# Redesigning a minibinder against a conjugal transfer nickase/helicase domain-containing protein

Target, a Comamonadaceae protein or possibly one domain of it: MEPVLLSPFLPELPHEMAAQQVEPSASALDFINWLQQGLAHRSLKYNEAGALVHFTAEGMALVSPLIFKTYFAERHGSVSNAESDAQALQVQREVIKAGWHLMGPGKTNILKYQVLGRAGVPVGKLSAGVLTRPDRWVVPVPPSNPVLRLL

Starting binder, 90 residues: SAQEIANRLYRRLIRAMRRVDNAEEASAALKAVLDDFERHNPDFKMSYDPEPNPDGSTTYYIYIRRPGGRFVETPAYNPEAARRARRRRQ

In silico complex, binder last:
């Protein structure tokens, strides 16, 4: 006889988490303001090696989770550890809930890009949350980074 | 109602995940359930992200959105933790 499955660990779905939110959370708004200011003041690079922001055919790609860890470290002066990394990932989840991004065909919110090197040779990959309307955040929208291809 | 739809989706996701043995099967099961729910509930969008834990297990975050709205996060689910809890009750 197969073991009887008892499931005291099925979580209850909180009613407030099923409700639509009207506004992005405070942390999502602070993150996007930080991003806008970083691009405007040139404290955040874009479209070059080591940049956390890349413009692509799909939108504005934010290297994830690294951009959220960088944001969190700058806001809180913290050293990287398990707790600060978890808090940075919570900011990433709040930005996902804002709904500014492109959902991938696998039903996931963080997309993968192939990085191309000399002669178009694949040299690496990066993971990014991709915001679909870059003109909401930066004007004019920079040209696409030619070394990134959506996977 | 949106609450009833979310409850049915969540219960179906948990049931589908009960016997999945690895991350690839989990991803396929989640995608299949979410695609089916969207087909039957076209005014909603649904997505998920896996987050690995230090102990090697994975926590799944599921997001639900009406058209024009923002995603609402459901309670996180860790299928490895749930399986261990069920096994201990034998």
């Amino acid at each position: 006889m197969e073991p009887v499955l008892l499931s005291p660990f099925l979580p209850e779905l909180p009613h407030e988490m099923a409700a639509q939110q009207v506004e992005p959370s405070a942390s999502a708004l602070d993150f996007i303001n930080w991003l806008q200011q970083g691009l405007a003041h040139r404290s955040l690079k874009y479209n070059e090696a080591g940049a956390l922001v890349h413009f692509t055919a799909e939108g504005m790609a934010l290297v994830s989770p690294l951009i959220f860890k960088t944001y969190f470290a700058e806001r809180h002066g913290s050293v990287s550890n398990a707790e600060s990394d978890a808090q940075a990932l919570q900011v990433q989840r709040e930005v996902i809930k804002a709904g500014w991004h492109l959902m991938g065909p696998g039903k996931t919110n963080i997309l993968k890009y192939q990085v191309l090197g000399r002669a178009g040779v694949p040299v690496g990959k990066l993971s990014a949350g991709v915001l679909t309307r870059p003109d909401r955040w930066v004007v004019p929208v920079p040209p696409s980074n030619p070394v990134l291809r959506l996977l | 109602s949106a609450q009833e739809i979310a409850n049915r989706l969540y219960r179906r996701l948990i049931r589908a995940m009960r016997r999945v043995d690895n991350a690839e099967e989990a991803s396929a099961a989640l995608k299949a359930v979410l695609d089916d729910f969207e087909r039957h509930n076209p005014d909603f969008k649904m997505s998920y992200d896996p987050e690995p834990n230090p102990d090697g297990s994975t926590t799944y975050y599921i997001y639900i959105r009406r058209p024009g709205g923002r995603f609402v996060e459901t309670p996180a689910y860790n299928p490895e933790a749930a399986r261990r809890a069920r096994r201990r009750r034998q």

The site on the target includes a helical face bearing Leu89, Arg93, Ile96 and Lys97, a loop from Met103 to Ile110, and another loop around Gln20. All structures and outcomes here are model predictions, untested by experiment.

Each trial swaps one or two binder residues in the reference, the best design so far. Swaps are carried forward only when the variant becomes the new reference.

## Trial 1: Tyr63Glu

Tyr63, on the binder's second strand, packs against the target's Ile96 and Lys97. Next to the reference, the Tyr63Glu variant is predicted to bind far worse. No reliable pose emerges. Glutamate might pair with a lysine, but it probably cannot replace a broad ring lying on nonpolar atoms.

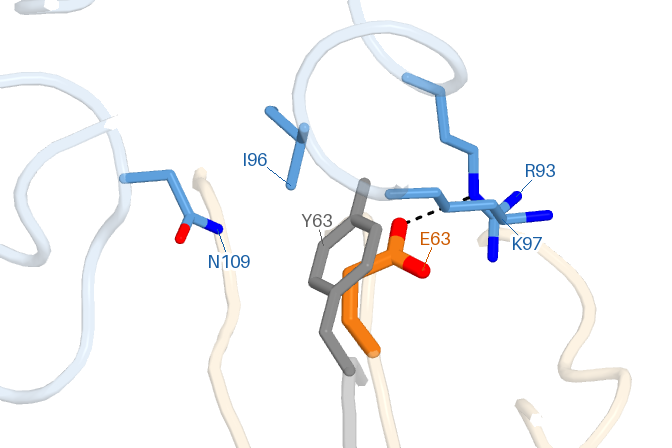
Tyr63Glu near the target's Arg93, Ile96 and Lys97, with the old side chain gray, the new one orange and target residues blue. These views use one predicted model apiece and draw its polar contacts as dashes; the text follows the consensus of the predictions, so the two can differ.

## Trial 2: Glu73Val

The binder's loop residue Glu73 only grazes the target's Lys97. Glu73Val sharply weakens predicted binding, and the pose becomes uncertain. So light a contact hardly explains this, though a negative charge may help near a basic helix.

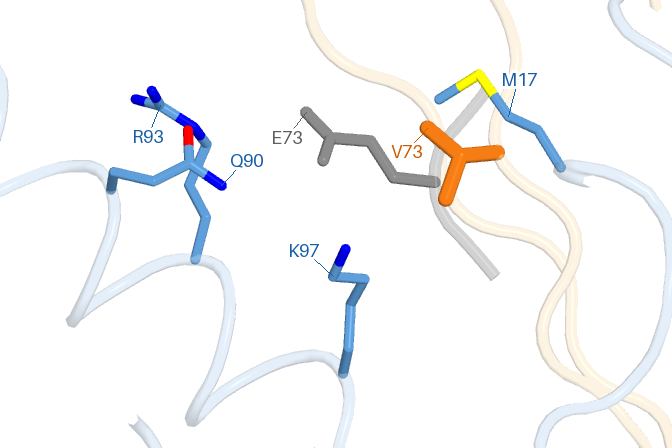
Glu73Val, laid onto the reference pose, with the target's Gln90, Arg93 and Lys97.

## Trial 3: Arg70Trp and Arg86Val

In the binder, loop residue Arg70 brushes the target's Gln20, Gln21 and Val22, while Arg86 on the third helix has no steady contact. Introduce both swaps and you get essentially no shift in predicted binding. The pose moves and Trp70 rests on the target's Met17, with Val86 still unengaged. This edge of the interface seems tolerant.

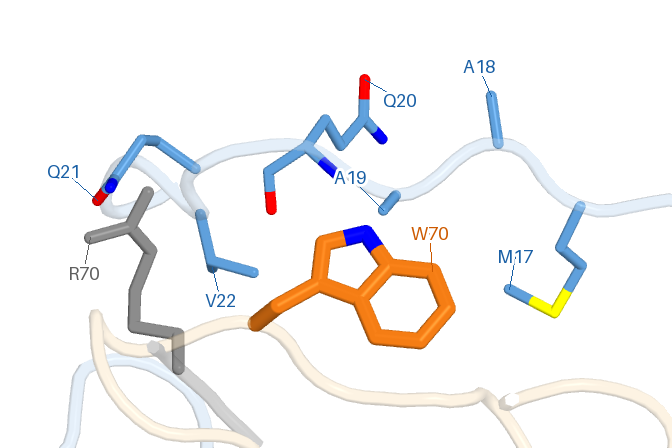
Arg70Trp beside the target's Met17 to Val22, with the old binder laid onto the new pose.

## Trial 4: Asp49Asn

Asp49, on the binder's first strand, packs against the target's Asn109 and hydrogen-bonds to its side chain and backbone. The Asp49Asn variant is expected to bind far worse than the reference, and cannot be placed with confidence. Asparagine keeps the size but loses the charge and trades an acceptor for a donor, which likely disrupts those bonds.

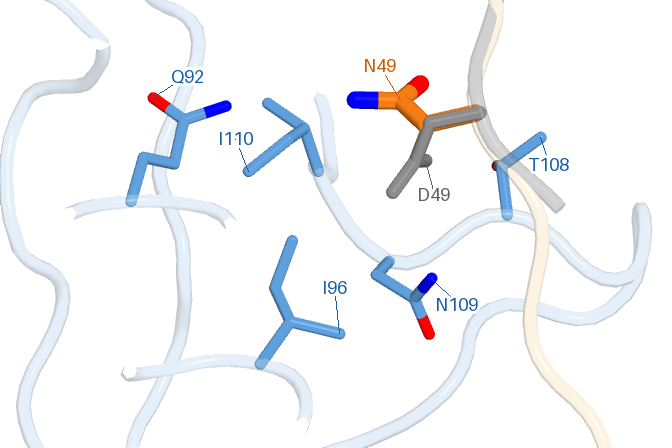
Asp49Asn, laid onto the reference pose, near the target's Thr108, Asn109 and Ile110.

## Trial 5: Tyr48Gln and Phe71Leu

The binder's Tyr48, on the first strand, forms a backbone-to-backbone hydrogen bond with the target's Lys107 and packs against that residue and Thr108. Its loop residue Phe71 leans on the target's Lys97. Together, the swaps greatly weaken modelled binding, leaving no dependable pose. Losing either ring's packing could be responsible.

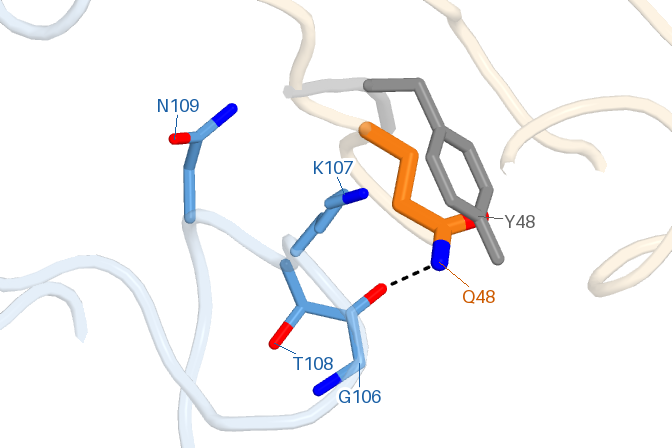
Tyr48Gln beside the target's Gly106, Lys107, Thr108 and Asn109.

## Trial 6: Glu38Trp

Glu38, on the binder's second helix, forms a salt bridge with the target's Lys107. Introduce Glu38Trp and the prediction is a steep decline in binding, with no convincing pose. Tryptophan cannot pair with the lysine's charge, and its bulk may add to the cost.

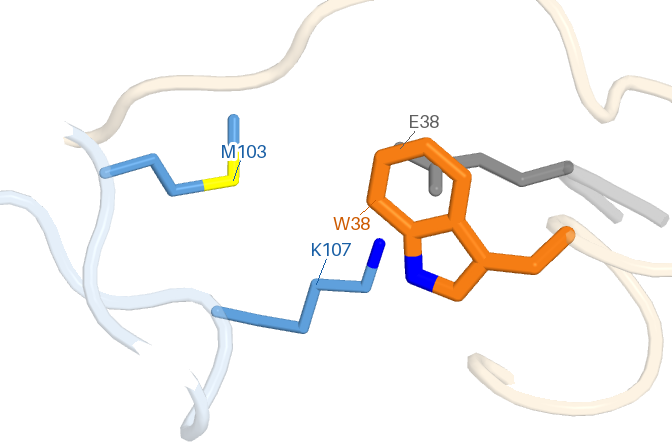
Glu38Trp, laid onto the reference pose, with the target's Met103 and Lys107.

## Trial 7: Ala6Gly and Asp35Val

Ala6, on the binder's first helix, has no steady target contact, while Asp35 on the second makes another salt bridge with the target's Lys107. This variant is predicted to bind about as well as the reference.

Gly6 stays unengaged and Val35 packs against the lysine. As the pose shifts, the binder's Leu34 loses that lysine, its Met46 gains a backbone hydrogen bond to it, and its Glu51 packs on the target's Arg93. These gains may offset the missing bridge.

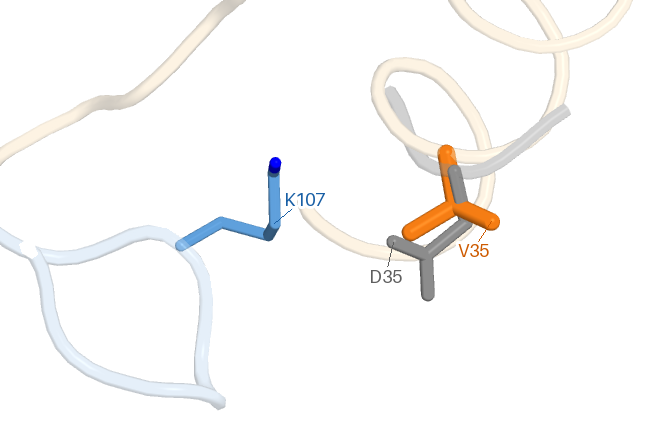
Asp35Val and the target's Lys107, with the old binder laid onto the new pose.

## Trial 8: Tyr61Phe and Glu73Asp

Tyr61, on the binder's second strand, packs against the target's Arg93, and the binder's Glu73 skims the target's Lys97. Tyr61Phe with Glu73Asp improves predicted binding, and this variant becomes the reference.

The pose shifts, and Phe61 touches the target's Leu89 as well as Arg93, while Asp73 has no steady contact. The binder's Ile62 and Thr74 gain backbone hydrogen bonds to that arginine, and its Asp49 now packs on the target's Ile110. Dropping the hydroxyl may suit the ring to a leucine neighbor, but neither swap can be credited alone.

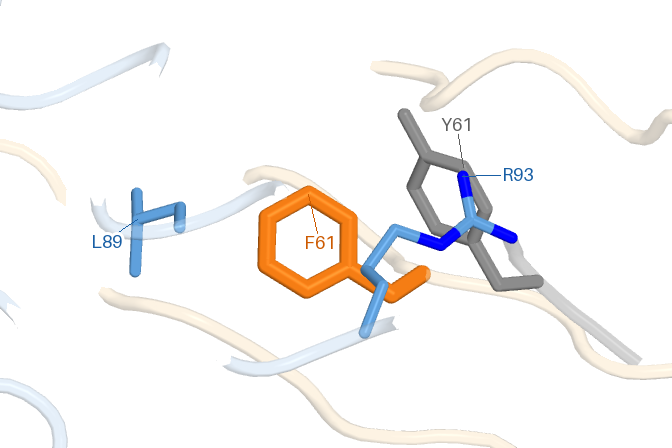
Tyr61Phe with the target's Leu89 and Arg93.

## Trial 9: Ala76Asp

The binder's loop residue Ala76 makes glancing contact with the target's Arg93. Introduce Ala76Asp and computed binding stays about the same. Asp76 does form a salt bridge with the arginine, but the cost of shedding water from both charges may cancel the benefit.

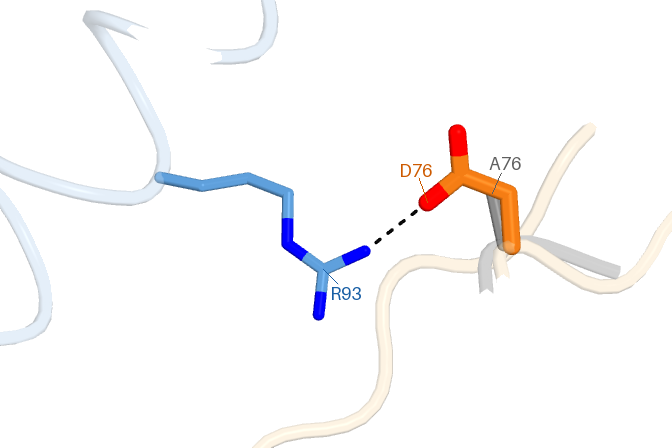
Ala76Asp and the target's Arg93.

## Trial 10: Tyr63Thr

The binder's Tyr63 now lies across the target's Arg93, Ile96 and Lys97. Next to the reference, the Tyr63Thr variant is predicted to bind much worse, and its placement is unreliable. Threonine suits a strand but, like glutamate, probably cannot cover the surface that the ring does.

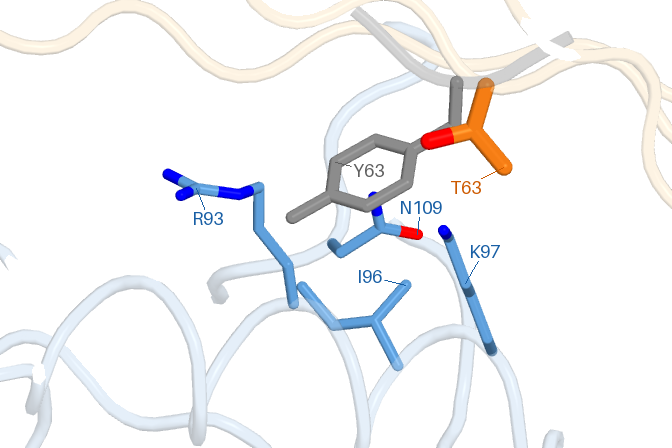
Tyr63Thr near the target's Arg93, Ile96 and Lys97.

## Trial 11: Tyr48Met and Thr74Ser

The binder's Tyr48 lies against the target's Lys107 and Thr108, and its loop residue Thr74 hydrogen-bonds to the target's Arg93 through backbone and side chain. The two swaps severely weaken predicted binding. In a different pose, Met48 keeps the backbone bond to the lysine but loses the packing, and Ser74 has no steady contact. Either loss could matter.

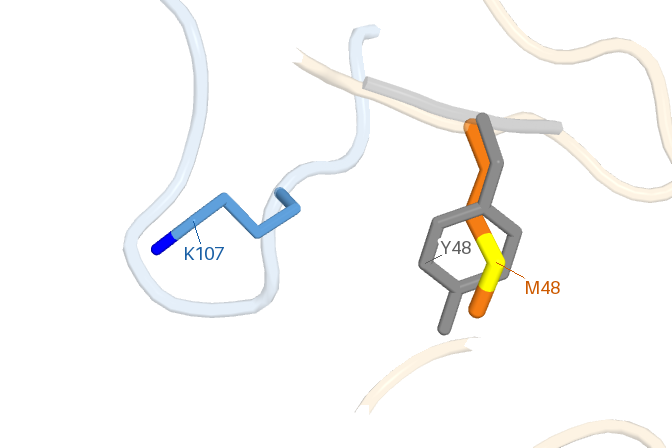
Tyr48Met and the target's Lys107, with the old binder laid onto the new pose.

## Trial 12: Glu38Gln and Gly68Val

The binder's Glu38 pairs with the target's Lys107, while its loop residue Gly68 has no steady contact. Introduce these swaps and you get a large decline in modelled binding. Gln38 touches the lysine without a salt bridge, and Val68 meets the target's Ala19 and Gln20. Lost charge would fit the Glu38Trp result too, although replacing a flexible glycine could also strain the loop.

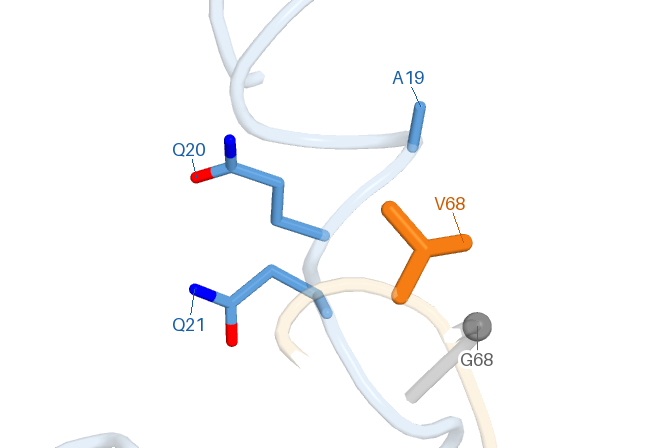
Gly68Val beside the target's Ala19, Gln20 and Gln21.

## Trial 13: Pro50His and Ile62Leu

Pro50, on the binder's first strand, brushes the target's Thr108, and Ile62 on the second bonds through its backbone to the target's Arg93. This variant is expected to bind worse than the reference.

His50 has no steady contact, and Leu62 keeps the backbone bond. The binder's Tyr48 gains a backbone bond with the target's Asn109, but its Asp49 loses both hydrogen bonds to that residue, and its Ser47 leaves the target's Met103. Either swap may have repositioned the first strand.

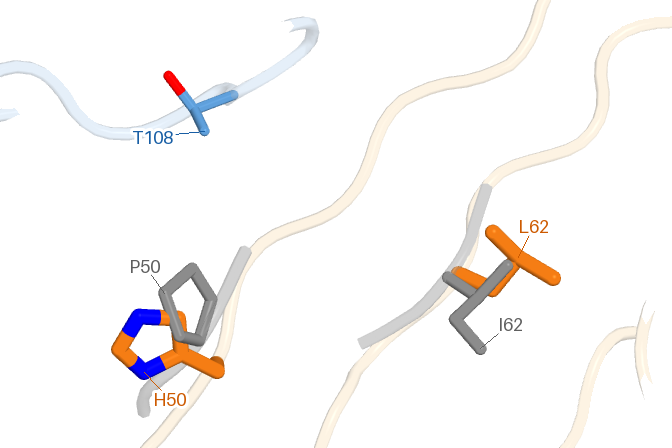
Pro50His and Ile62Leu with the target's Thr108.

## Trial 14: Asp49Gln and Tyr63Trp

The binder's Asp49 hydrogen-bonds to the target's Asn109 and Ile110, and its Tyr63 covers the target's Arg93, Ile96 and Lys97. Swapping both drastically weakens predicted binding, and no trustworthy pose results. Glutamine lacks the charge, as asparagine did, and tryptophan may be too large, but their effects cannot be separated.

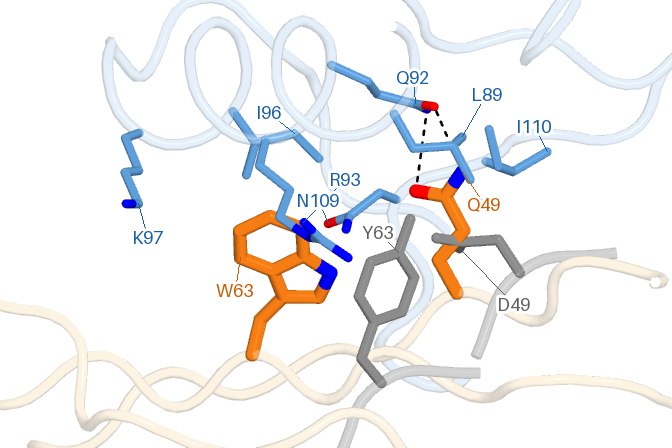
Asp49Gln and Tyr63Trp with the target's Arg93, Ile96, Lys97, Asn109 and Ile110.

## Trial 15: Leu34Met

Leu34, on the binder's second helix, packs against the target's Lys107. Introduce Leu34Met and you get an improvement in predicted binding, making this the new reference. Met34 touches the same lysine, so the contacts alone do not explain the gain. Its flexible, unbranched chain may fit more closely along the lysine's carbons.

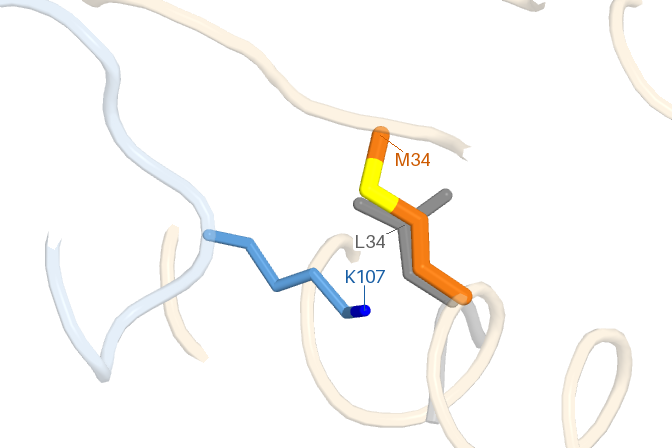
Leu34Met and the target's Lys107.

## Trial 16: Ile62Glu

The binder's Ile62 meets the target only through its backbone bond to Arg93. Next to the reference, the Ile62Glu variant is predicted to bind worse. The bond survives, so the cause may lie within the binder, where a beta-branched, nonpolar side chain could steady the strand.

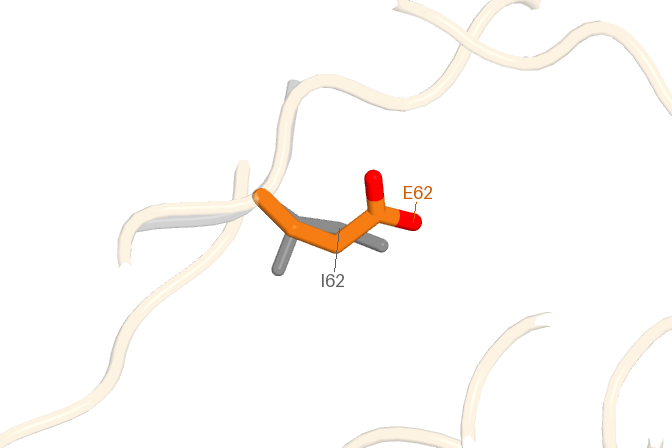
Ile62Glu, with no target residue close enough to be drawn.

## The final design

The best design carries Leu34Met, Tyr61Phe and Glu73Asp. It is predicted to bind far better than the start, with a confidently modelled interface.

Final sequence: SAQEIANRLYRRLIRAMRRVDNAEEASAALKAVMDDFERHNPDFKMSYDPEPNPDGSTTYFIYIRRPGGRFVDTPAYNPEAARRARRRRQ

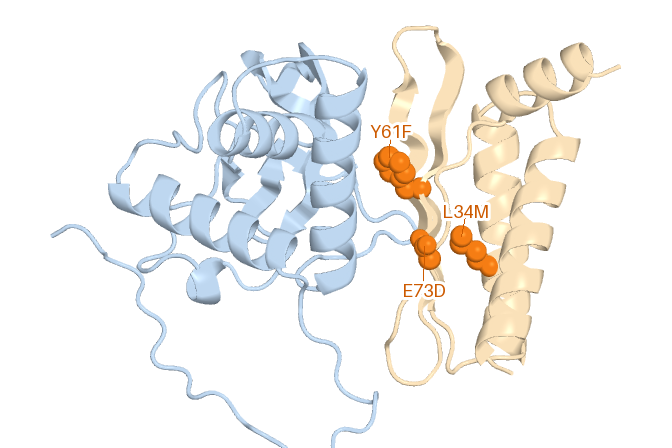
The final complex, with the target pale blue, the binder pale orange and side chains that differ from the start as orange spheres.

## What this target wants

Along the target's Lys107 to Ile110 loop, the predictions favor aspartate at binder position 49 for hydrogen bonding, glutamate at 38 for a salt bridge, and methionine at 34 for packing. Tyrosine at 48 also looks worth keeping, though it was only changed in pairs.

On the target's Leu89 to Lys97 helical face, they favor tyrosine at binder position 63, and phenylalanine at 61 together with aspartate at 73. Isoleucine at 62 appears to support the strand, while Phe71 and Thr74 supply further contacts that were never tested alone.

The predictions argue against neutralizing binder positions 38, 49 or 73, removing the ring at 63, or placing an acid at 62. Positions 35, 70 and 76 appear more forgiving, but new contacts there bring no predicted gain.